The starting design is a 70-residue minibinder that sits with one strand and one helix against the Ig-like V-type domain of mouse CD28, a costimulatory receptor on T cells.

The target's sequence is LLVVDSNEVSLSCRYSYNLLAKEFRASLYKGVNSDVEVCVGNGNFTYQPQFRSNAEFNCDGDFDNETVTFRLWNLHVNHTDIYFCKIEFMYPPPYLDNERSNGTIIHIKE

The binder starts as GPPIKVKLGNWLAIFGSLEEIEEFKEYIAEFLVNMGEDVEVDENLPEEIKKLVEEIVELVKEKKEELANQ

Co-folded model of the target and the binder:
Amino acid sequence: LLVVDSNEVSLSCRYSYNLLAKEFRASLYKGVNSDVEVCVGNGNFTYQPQFRSNAEFNCDGDFDNETVTFRLWNLHVNHTDIYFCKIEFMYPPPYLDNERSNGTIIHIKE
Amino acid sequence: GPPIKVKLGNWLAIFGSLEEIEEFKEYIAEFLVNMGEDVEVDENLPEEIKKLVEEIVELVKEKKEELANQ
């Protein structure tokens, strides 16, 4: 549970992976069914990953060896929800998908 | 052909062909070791796929033993 009384929050999600993956995708979902993709970024060793928001609020993100951190801003009370991280490894083959993380409740105060 | 989906520990691996499994089995074994996955063979897999997955599981065991002996 994260309780936020500003319009901004950071959510860090830990993962362990071998750096053999060359291309990876990190995403953040919300909702009890974890079916609304709100933020997505693609990772590549050759340049900074680019994150985009699919929500009415803004998002950014950053990778390090064991953590992806999503930064969300321009939040309002109606964005209070449960949020789930996911990471996928896209190259080299095969495509690797895993079960989503346990959710984190982000509570936005008025 | 149709994609080949295999669950390996907590990961769903999607291969494009049997040849792709053969080509990347060492990479996948190393990945699974690095993730700390316990991997078992799904006995319900079609025989051609099952044989290749058995090879991956054996590579995982070998790599884990190598690390334990270092």
């Amino acid at each position: 549970l994260l309780v936020v009384d500003s319009n901004e929050v950071s959510l860090s999600c830990r993962y362990s992976y071998n750096l053999l993956a060359k291309e990876f995708r990190a995403s953040l979902y919300k909702g009890v069914n974890s079916d609304v993709e709100v933020c997505v970024g693609n990772g590549n060793f050759t340049y900074q990953p680019q994150f985009r928001s699919n929500a009415e609020f803004n998002c950014d993100g950053d990778f390090d060896n064991e953590t992806v951190t999503f930064r969300l801003w321009n939040l309002h009370v109606n964005h209070t929800d449960i949020y789930f991280c996911k990471i996928e490894f896209m190259y080299p083959p095969p495509y690797l998908d895993n079960e989503r993380s346990n959710g984190t409740i982000i509570h936005i105060k008025e | 052909g149709p994609p080949i989906k295999v669950k390996l520990g907590n990961w769903l691996a999607i291969f494009g062909s049997l040849e792709e499994i053969e080509e990347f089995k060492e990479y996948i074994a190393e990945f699974l070791v690095n993730m700390g996955e316990d991997v078992e063979v799904d006995e319900n897999l079609p025989e051609e796929i099952k044989k290749l997955v058995e090879e991956i599981v054996e590579l995982v065991k070998e790599k884990k033993e190598e690390l334990a002996n270092q």

The binder's second strand pairs with a target strand, through backbone hydrogen bonds from Leu12 to the target's Asp97 and from Ile14 to its Tyr95. The binder's Trp11 lies against the target's Phe89 and Leu96 to Asn98. Alongside, the binder's first helix covers the target's proline loop, Pro92 to Pro94, and reaches its Leu20 and Ser16.

All structures and binding changes here are computed, with a model judging each variant's interface, and nothing is measured. Each trial mutates the best binder so far, the incumbent, and is compared with it.

Trial 1 combines N10T and I28W, and computed binding goes down sharply. The binder's loop residue Asn10 only grazes the target, while Ile28, on the helix, rests against the target's Pro94 and Leu96. Tryptophan may be too bulky there, but the model cannot place the variant reliably, and neither mutation is tested alone.

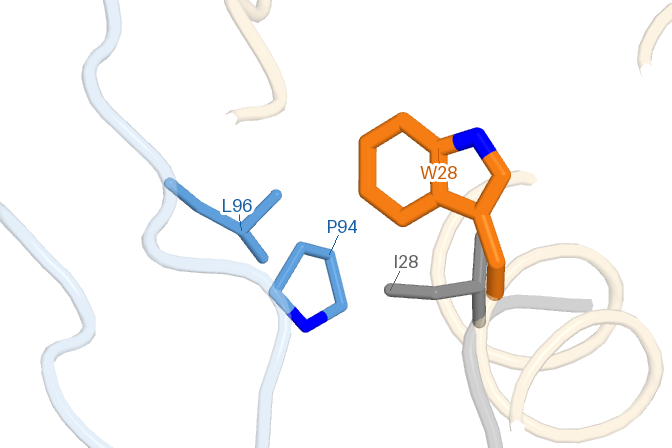
I28W is shown by the target's Pro94 and Leu96, with the old side chain gray, the new one orange and target residues blue, as in all the close-ups. These views use one predicted model apiece and draw its polar contacts as dashes; some don't hold up in repeat predictions, and the text doesn't count them.

Trial 2 brings Y27F and M35N, both on the helix, and the predicted effect is positive. Tyr27 lay against the target's Leu20 and proline loop; without the hydroxyl, Phe27 settles against its Leu19 and Pro94. Asn35 keeps methionine's contact with the target's Ser16 and adds a hydrogen bond to that residue's backbone. Elsewhere some proline contacts are lost, but the binder's Phe31 reaches the target's Tyr17, and Asn10 forms a backbone hydrogen bond with the target's Glu99. Either mutation could be responsible, and both pass into the new incumbent.

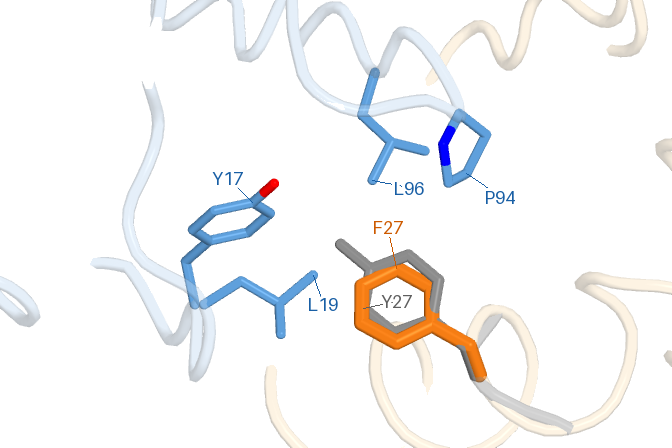
Y27F is shown with the target's Tyr17, Leu19, Pro94 and Leu96, the old binder laid onto the new pose.

With N35H, in trial 3, the design is far less likely to bind, by the model, and has no dependable placement. Histidine can also form hydrogen bonds, but its larger ring may not fit where asparagine's amide meets the backbone of the target's Ser16.

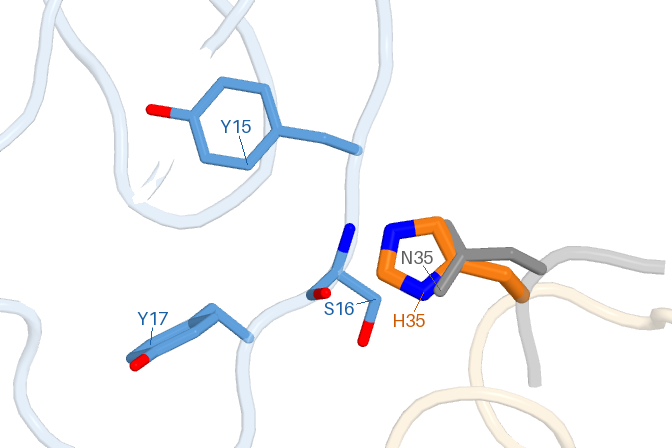
N35H is shown beside the target's Tyr15, Ser16 and Tyr17.

Trial 4 is F27M, and computed binding goes down. Methionine keeps the contact with the target's Pro94 but loses Leu19. A flat ring probably bridges those two loops better than a flexible chain does.

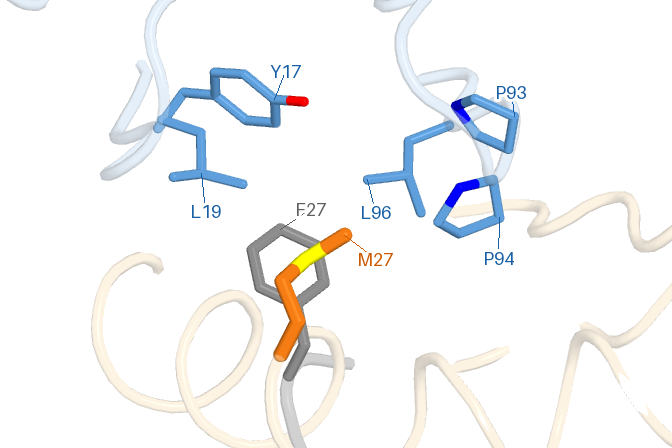
F27M is shown among the target's Tyr17, Leu19, Pro93, Pro94 and Leu96.

For F31M, in trial 5, the predicted effect is strongly negative. On the helix, Phe31 nestles against the target's Tyr17, Phe89 and Leu96, whereas methionine retains only Leu96. The binder's Trp11 and Phe27 pick up contacts without making good the loss, which suggests that this aromatic patch needs a ring opposite it.

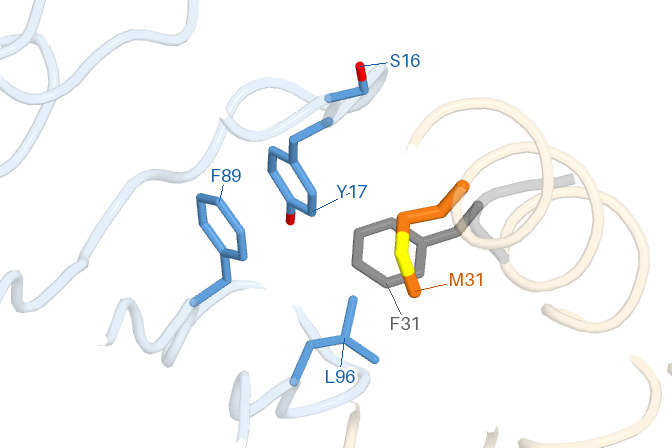
F31M is shown with the target's Ser16, Tyr17, Phe89 and Leu96.

Trial 6 pairs N10K with F31V, and computed binding falls steeply. The binder is modelled in a different pose altogether. Lys10 hydrogen-bonds to the target's Asn33 instead of Glu99, and Val31 meets its Thr80 and Asp81. Valine is probably too small to hold the aromatic patch, though the lysine may contribute too.

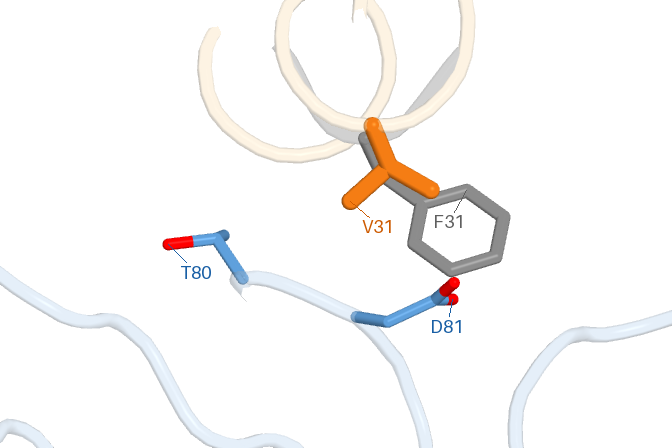
F31V is shown by the target's Thr80 and Asp81, the old binder laid onto the new pose.

E20L and N34G, in trial 7, leave the design much less likely to bind, by the model, with its position uncertain. Both helix residues were peripheral, Glu20 brushing the target's Pro93 and Asn34 its Ser16 and Asn18. Glycine can weaken a helix, but such light contacts do not explain the result.

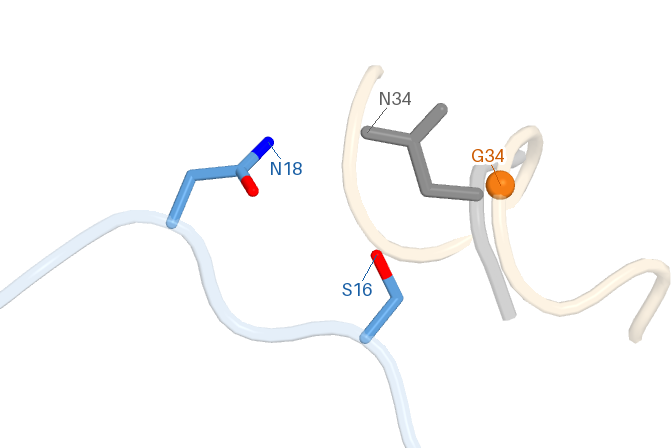
N34G is shown near the target's Ser16 and Asn18, the variant laid onto the incumbent's pose.

Trial 8 changes the neighbours N10R and W11T, with a large negative predicted effect. No trustworthy pose emerges. Asn10 bonded to the target's Glu99 through its backbone, which arginine could in principle do too. Threonine cannot cover the span from the target's Phe89 to Asn98 as tryptophan does, making it the likelier cause, though the two are not separated.

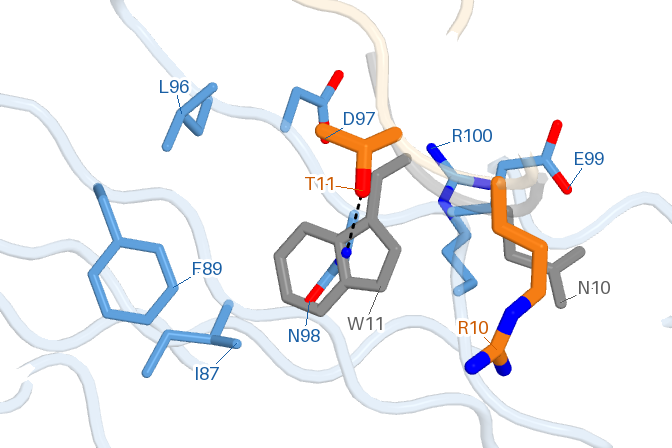
W11T and N10R are shown with the target's Ile87, Phe89 and Leu96 through Arg100.

In trial 9, F24H, computed binding goes up. This helix position touches the target's Pro93 and Pro94 both before and after, and the binder's Ile28 loses its contact with the target's Leu96, so the contacts do not account for the gain. Perhaps a smaller, more polar ring suits the edge of the interface while still lying against proline. His24 joins Phe27 and Asn35 in the incumbent.

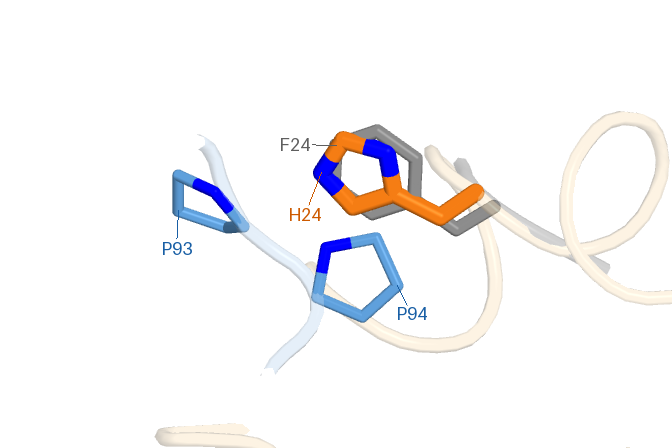
F24H is shown against the target's Pro93 and Pro94.

Trial 10 joins W11Y to F27S, and the variant is far less likely to bind, by the model, which finds no convincing arrangement. In the incumbent, Trp11 also reaches the target's Tyr15 and Ile87, and Phe27 touches its Tyr17, Leu19 and Pro94. Both replacements offer less nonpolar surface, so either could be costly.

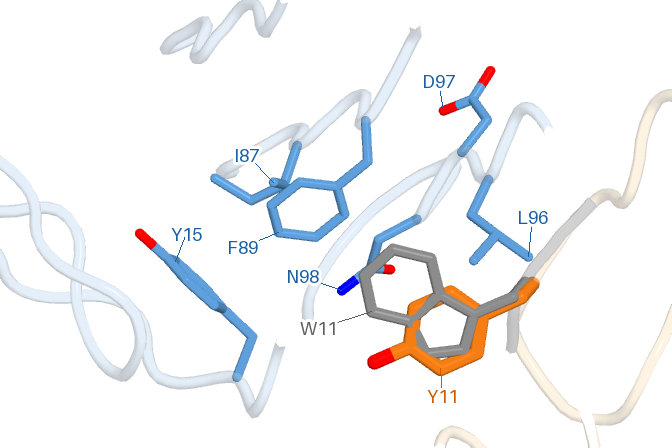
W11Y is shown with the target's Tyr15, Ile87, Phe89 and Leu96 to Asn98, the variant laid onto the incumbent's pose.

I14F and E20Y make up trial 11, where computed binding drops heavily. Ile14 holds the target's Tyr95 by a backbone hydrogen bond and close packing, while Glu20 merely skirts the prolines. Phenylalanine gives up the branched shape that suits a strand, but with no reliable pose and a second mutation, its share is unknown.

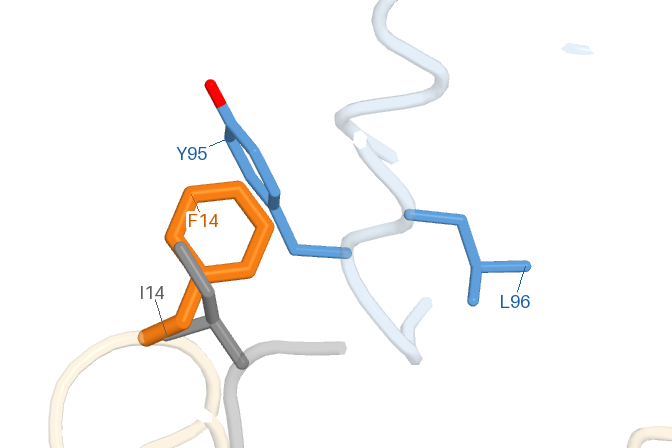
I14F is shown by the target's Tyr95 and Leu96, the variant laid onto the incumbent's pose.

Trial 12 is K7M, and the predicted effect is markedly negative. Lys7, on the binder's first strand, forms a salt bridge with the target's Glu99. Methionine still touches that glutamate but carries no charge, and the binder's Leu12 loses contact with it too. The charge pair seems to secure this end of the interface.

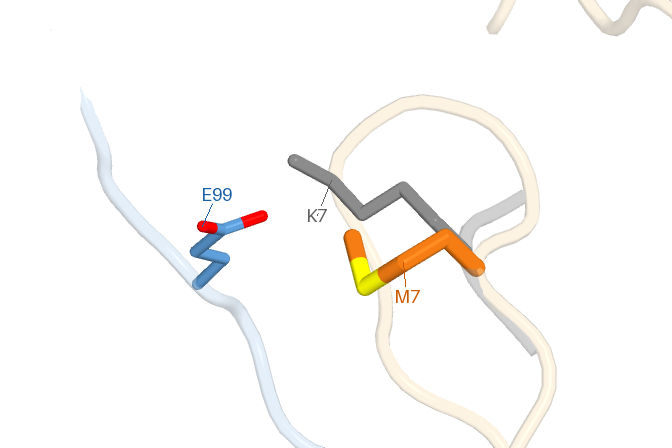
K7M is shown next to the target's Glu99.

With L12R and F31N in trial 13, computed binding goes down a long way, and the pose is unresolved. Leu12 pairs with the target's Asp97 and leans on its Glu99. Arginine might seem suited to those acids, but any benefit is hidden, since the same variant puts a small polar amide in place of Phe31 at the aromatic patch.

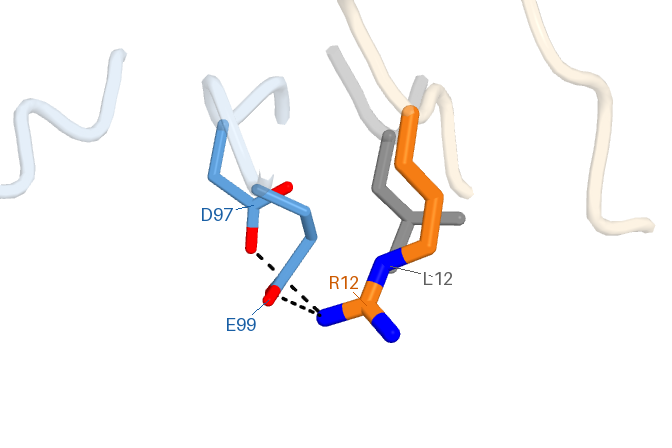
L12R is shown with the target's Asp97 and Glu99.

Trial 14 takes E20L alone, and the design is much less likely to bind, by the model, which cannot settle on a placement. This mutation therefore does harm without N34G. Glu20 hardly reaches the target's Pro93 and Pro94, so the contacts leave the reason open.

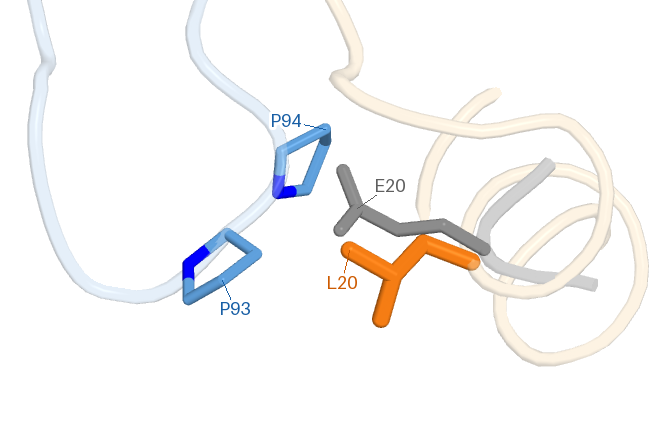
E20L is shown near the target's Pro93 and Pro94, the variant laid onto the incumbent's pose.

For E20K with N35H, trial 15, the predicted effect is large and negative, and the pose is uncertain. Lysine reverses the charge near the target's prolines, and histidine replaces the amide bonded to its Ser16. N35H was already damaging by itself, so this says little about lysine.

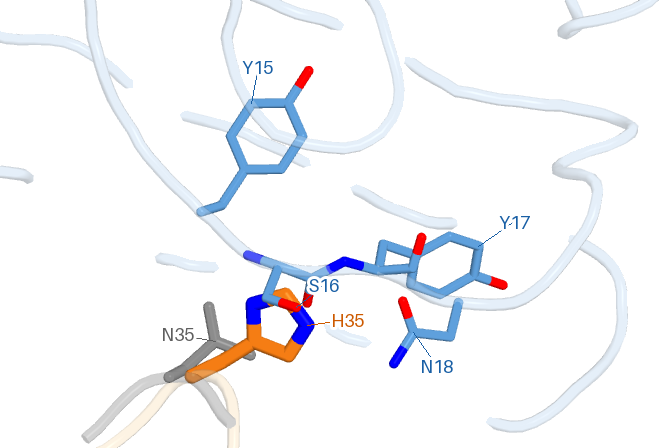
N35H is shown along the target's Tyr15 to Asn18, the variant laid onto the incumbent's pose.

Trial 16, F31Q, sends computed binding sharply down, leaving no credible pose. Glutamine offers a polar tip where the ring met the target's Tyr17, Phe89 and Leu96. Since nonpolar methionine also fared badly, the ring's shape probably matters as well as its hydrophobicity.

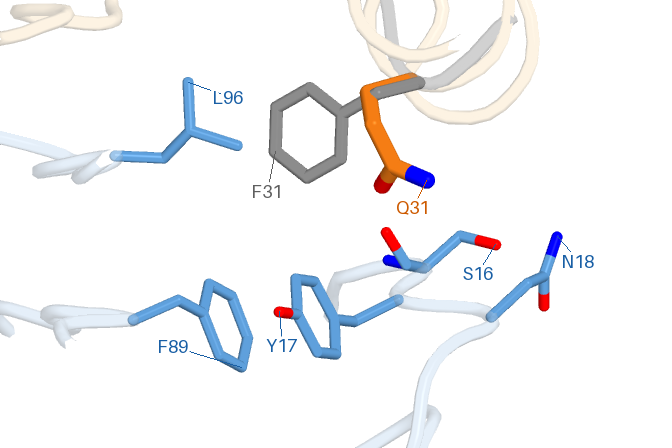
F31Q is shown with the target's Ser16 to Asn18, Phe89 and Leu96, the variant laid onto the incumbent's pose.

K7F, in trial 17, is less likely to bind, by the model. Phenylalanine rests against the target's Glu99 without a salt bridge, and the binder's Leu12 again loses that contact. Meanwhile the binder's Phe27 gains the target's Leu96, and its Glu30 hydrogen-bonds to the target's Asn18, which may be why the loss is milder than with methionine.

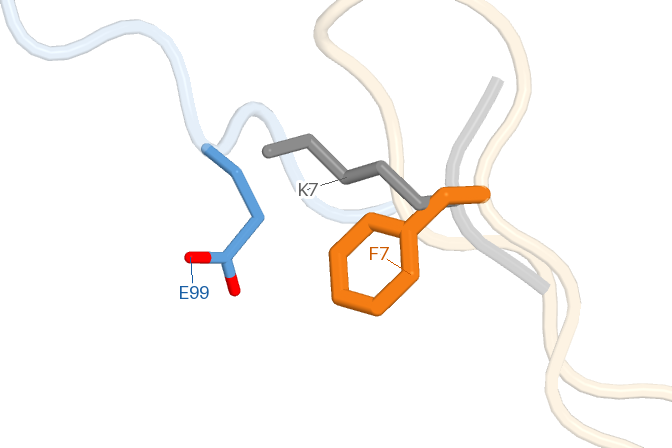
K7F is shown beside the target's Glu99.

Trial 18 isolates E20Y, and computed binding falls a great deal. The model cannot place this variant with assurance, so tyrosine does harm even without I14F. Glu20's faint contact with the target's prolines offers no explanation; its charge may instead support the binder's own helix.

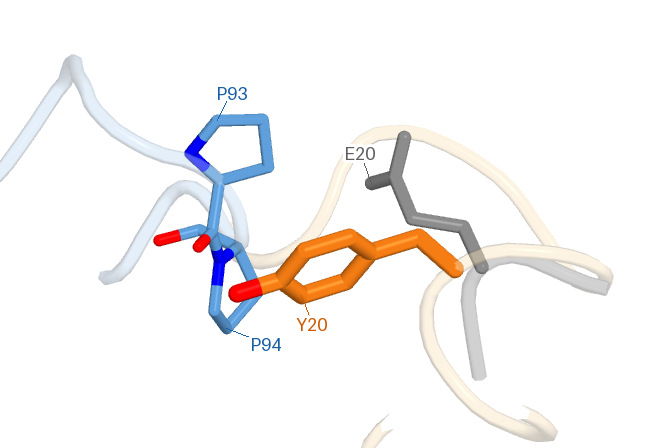
E20Y is shown near the target's Pro93 and Pro94, the variant laid onto the incumbent's pose.

In trial 19, K7L has a strongly negative predicted effect and yields no secure pose. Leucine, like methionine and phenylalanine, cannot pair with the charge of the target's Glu99, and that shared loss is the simplest reading of all three.

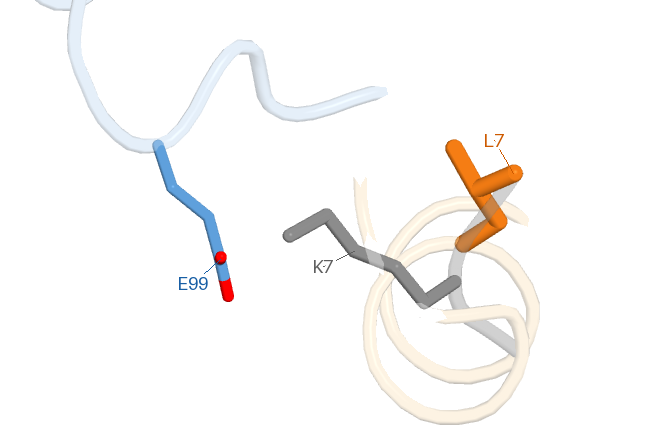
K7L is shown by the target's Glu99, the variant laid onto the incumbent's pose.

The best design overall is the one from trial 9, carrying F24H, Y27F and M35N. By the model, it is far more likely to bind than the start, and its interface is predicted with confidence.

Its sequence is GPPIKVKLGNWLAIFGSLEEIEEHKEFIAEFLVNNGEDVEVDENLPEEIKKLVEEIVELVKEKKEELANQ

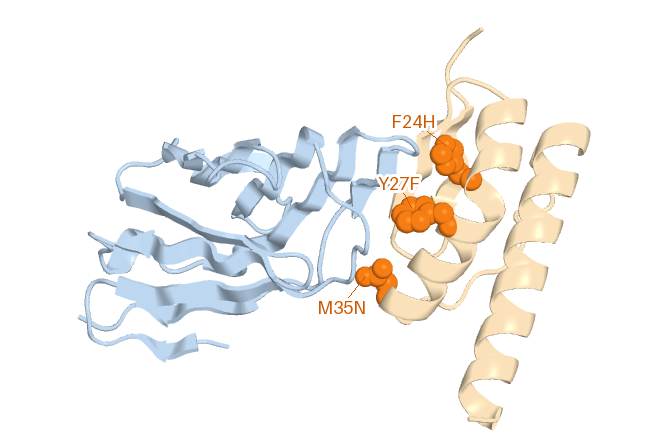
The final complex is shown with the target pale blue, the binder pale orange and the side chains that differ from the start as orange spheres.

For this target, the predictions favor a strand and a helix working together. On the strand, the binder's Leu12 and Ile14 pair with the backbone of the target's Asp97 and Tyr95, and Trp11 spreads a broad ring over the surface beside them, though these residues were only changed in combination. From the first strand, Lys7 supplies a positive charge for the target's Glu99.

On the helix, the predictions favor phenylalanine at 31 against the target's Tyr17, Phe89 and Leu96, and at 27 against its Leu19 and Pro94. They prefer histidine to phenylalanine at 24, beside the prolines, and asparagine to histidine at 35, where an amide bonds to the target's Ser16. They argue against giving up the ring at 27 or 31, putting a nonpolar residue at 7, or replacing Glu20 with leucine or tyrosine, however little that glutamate appears to touch.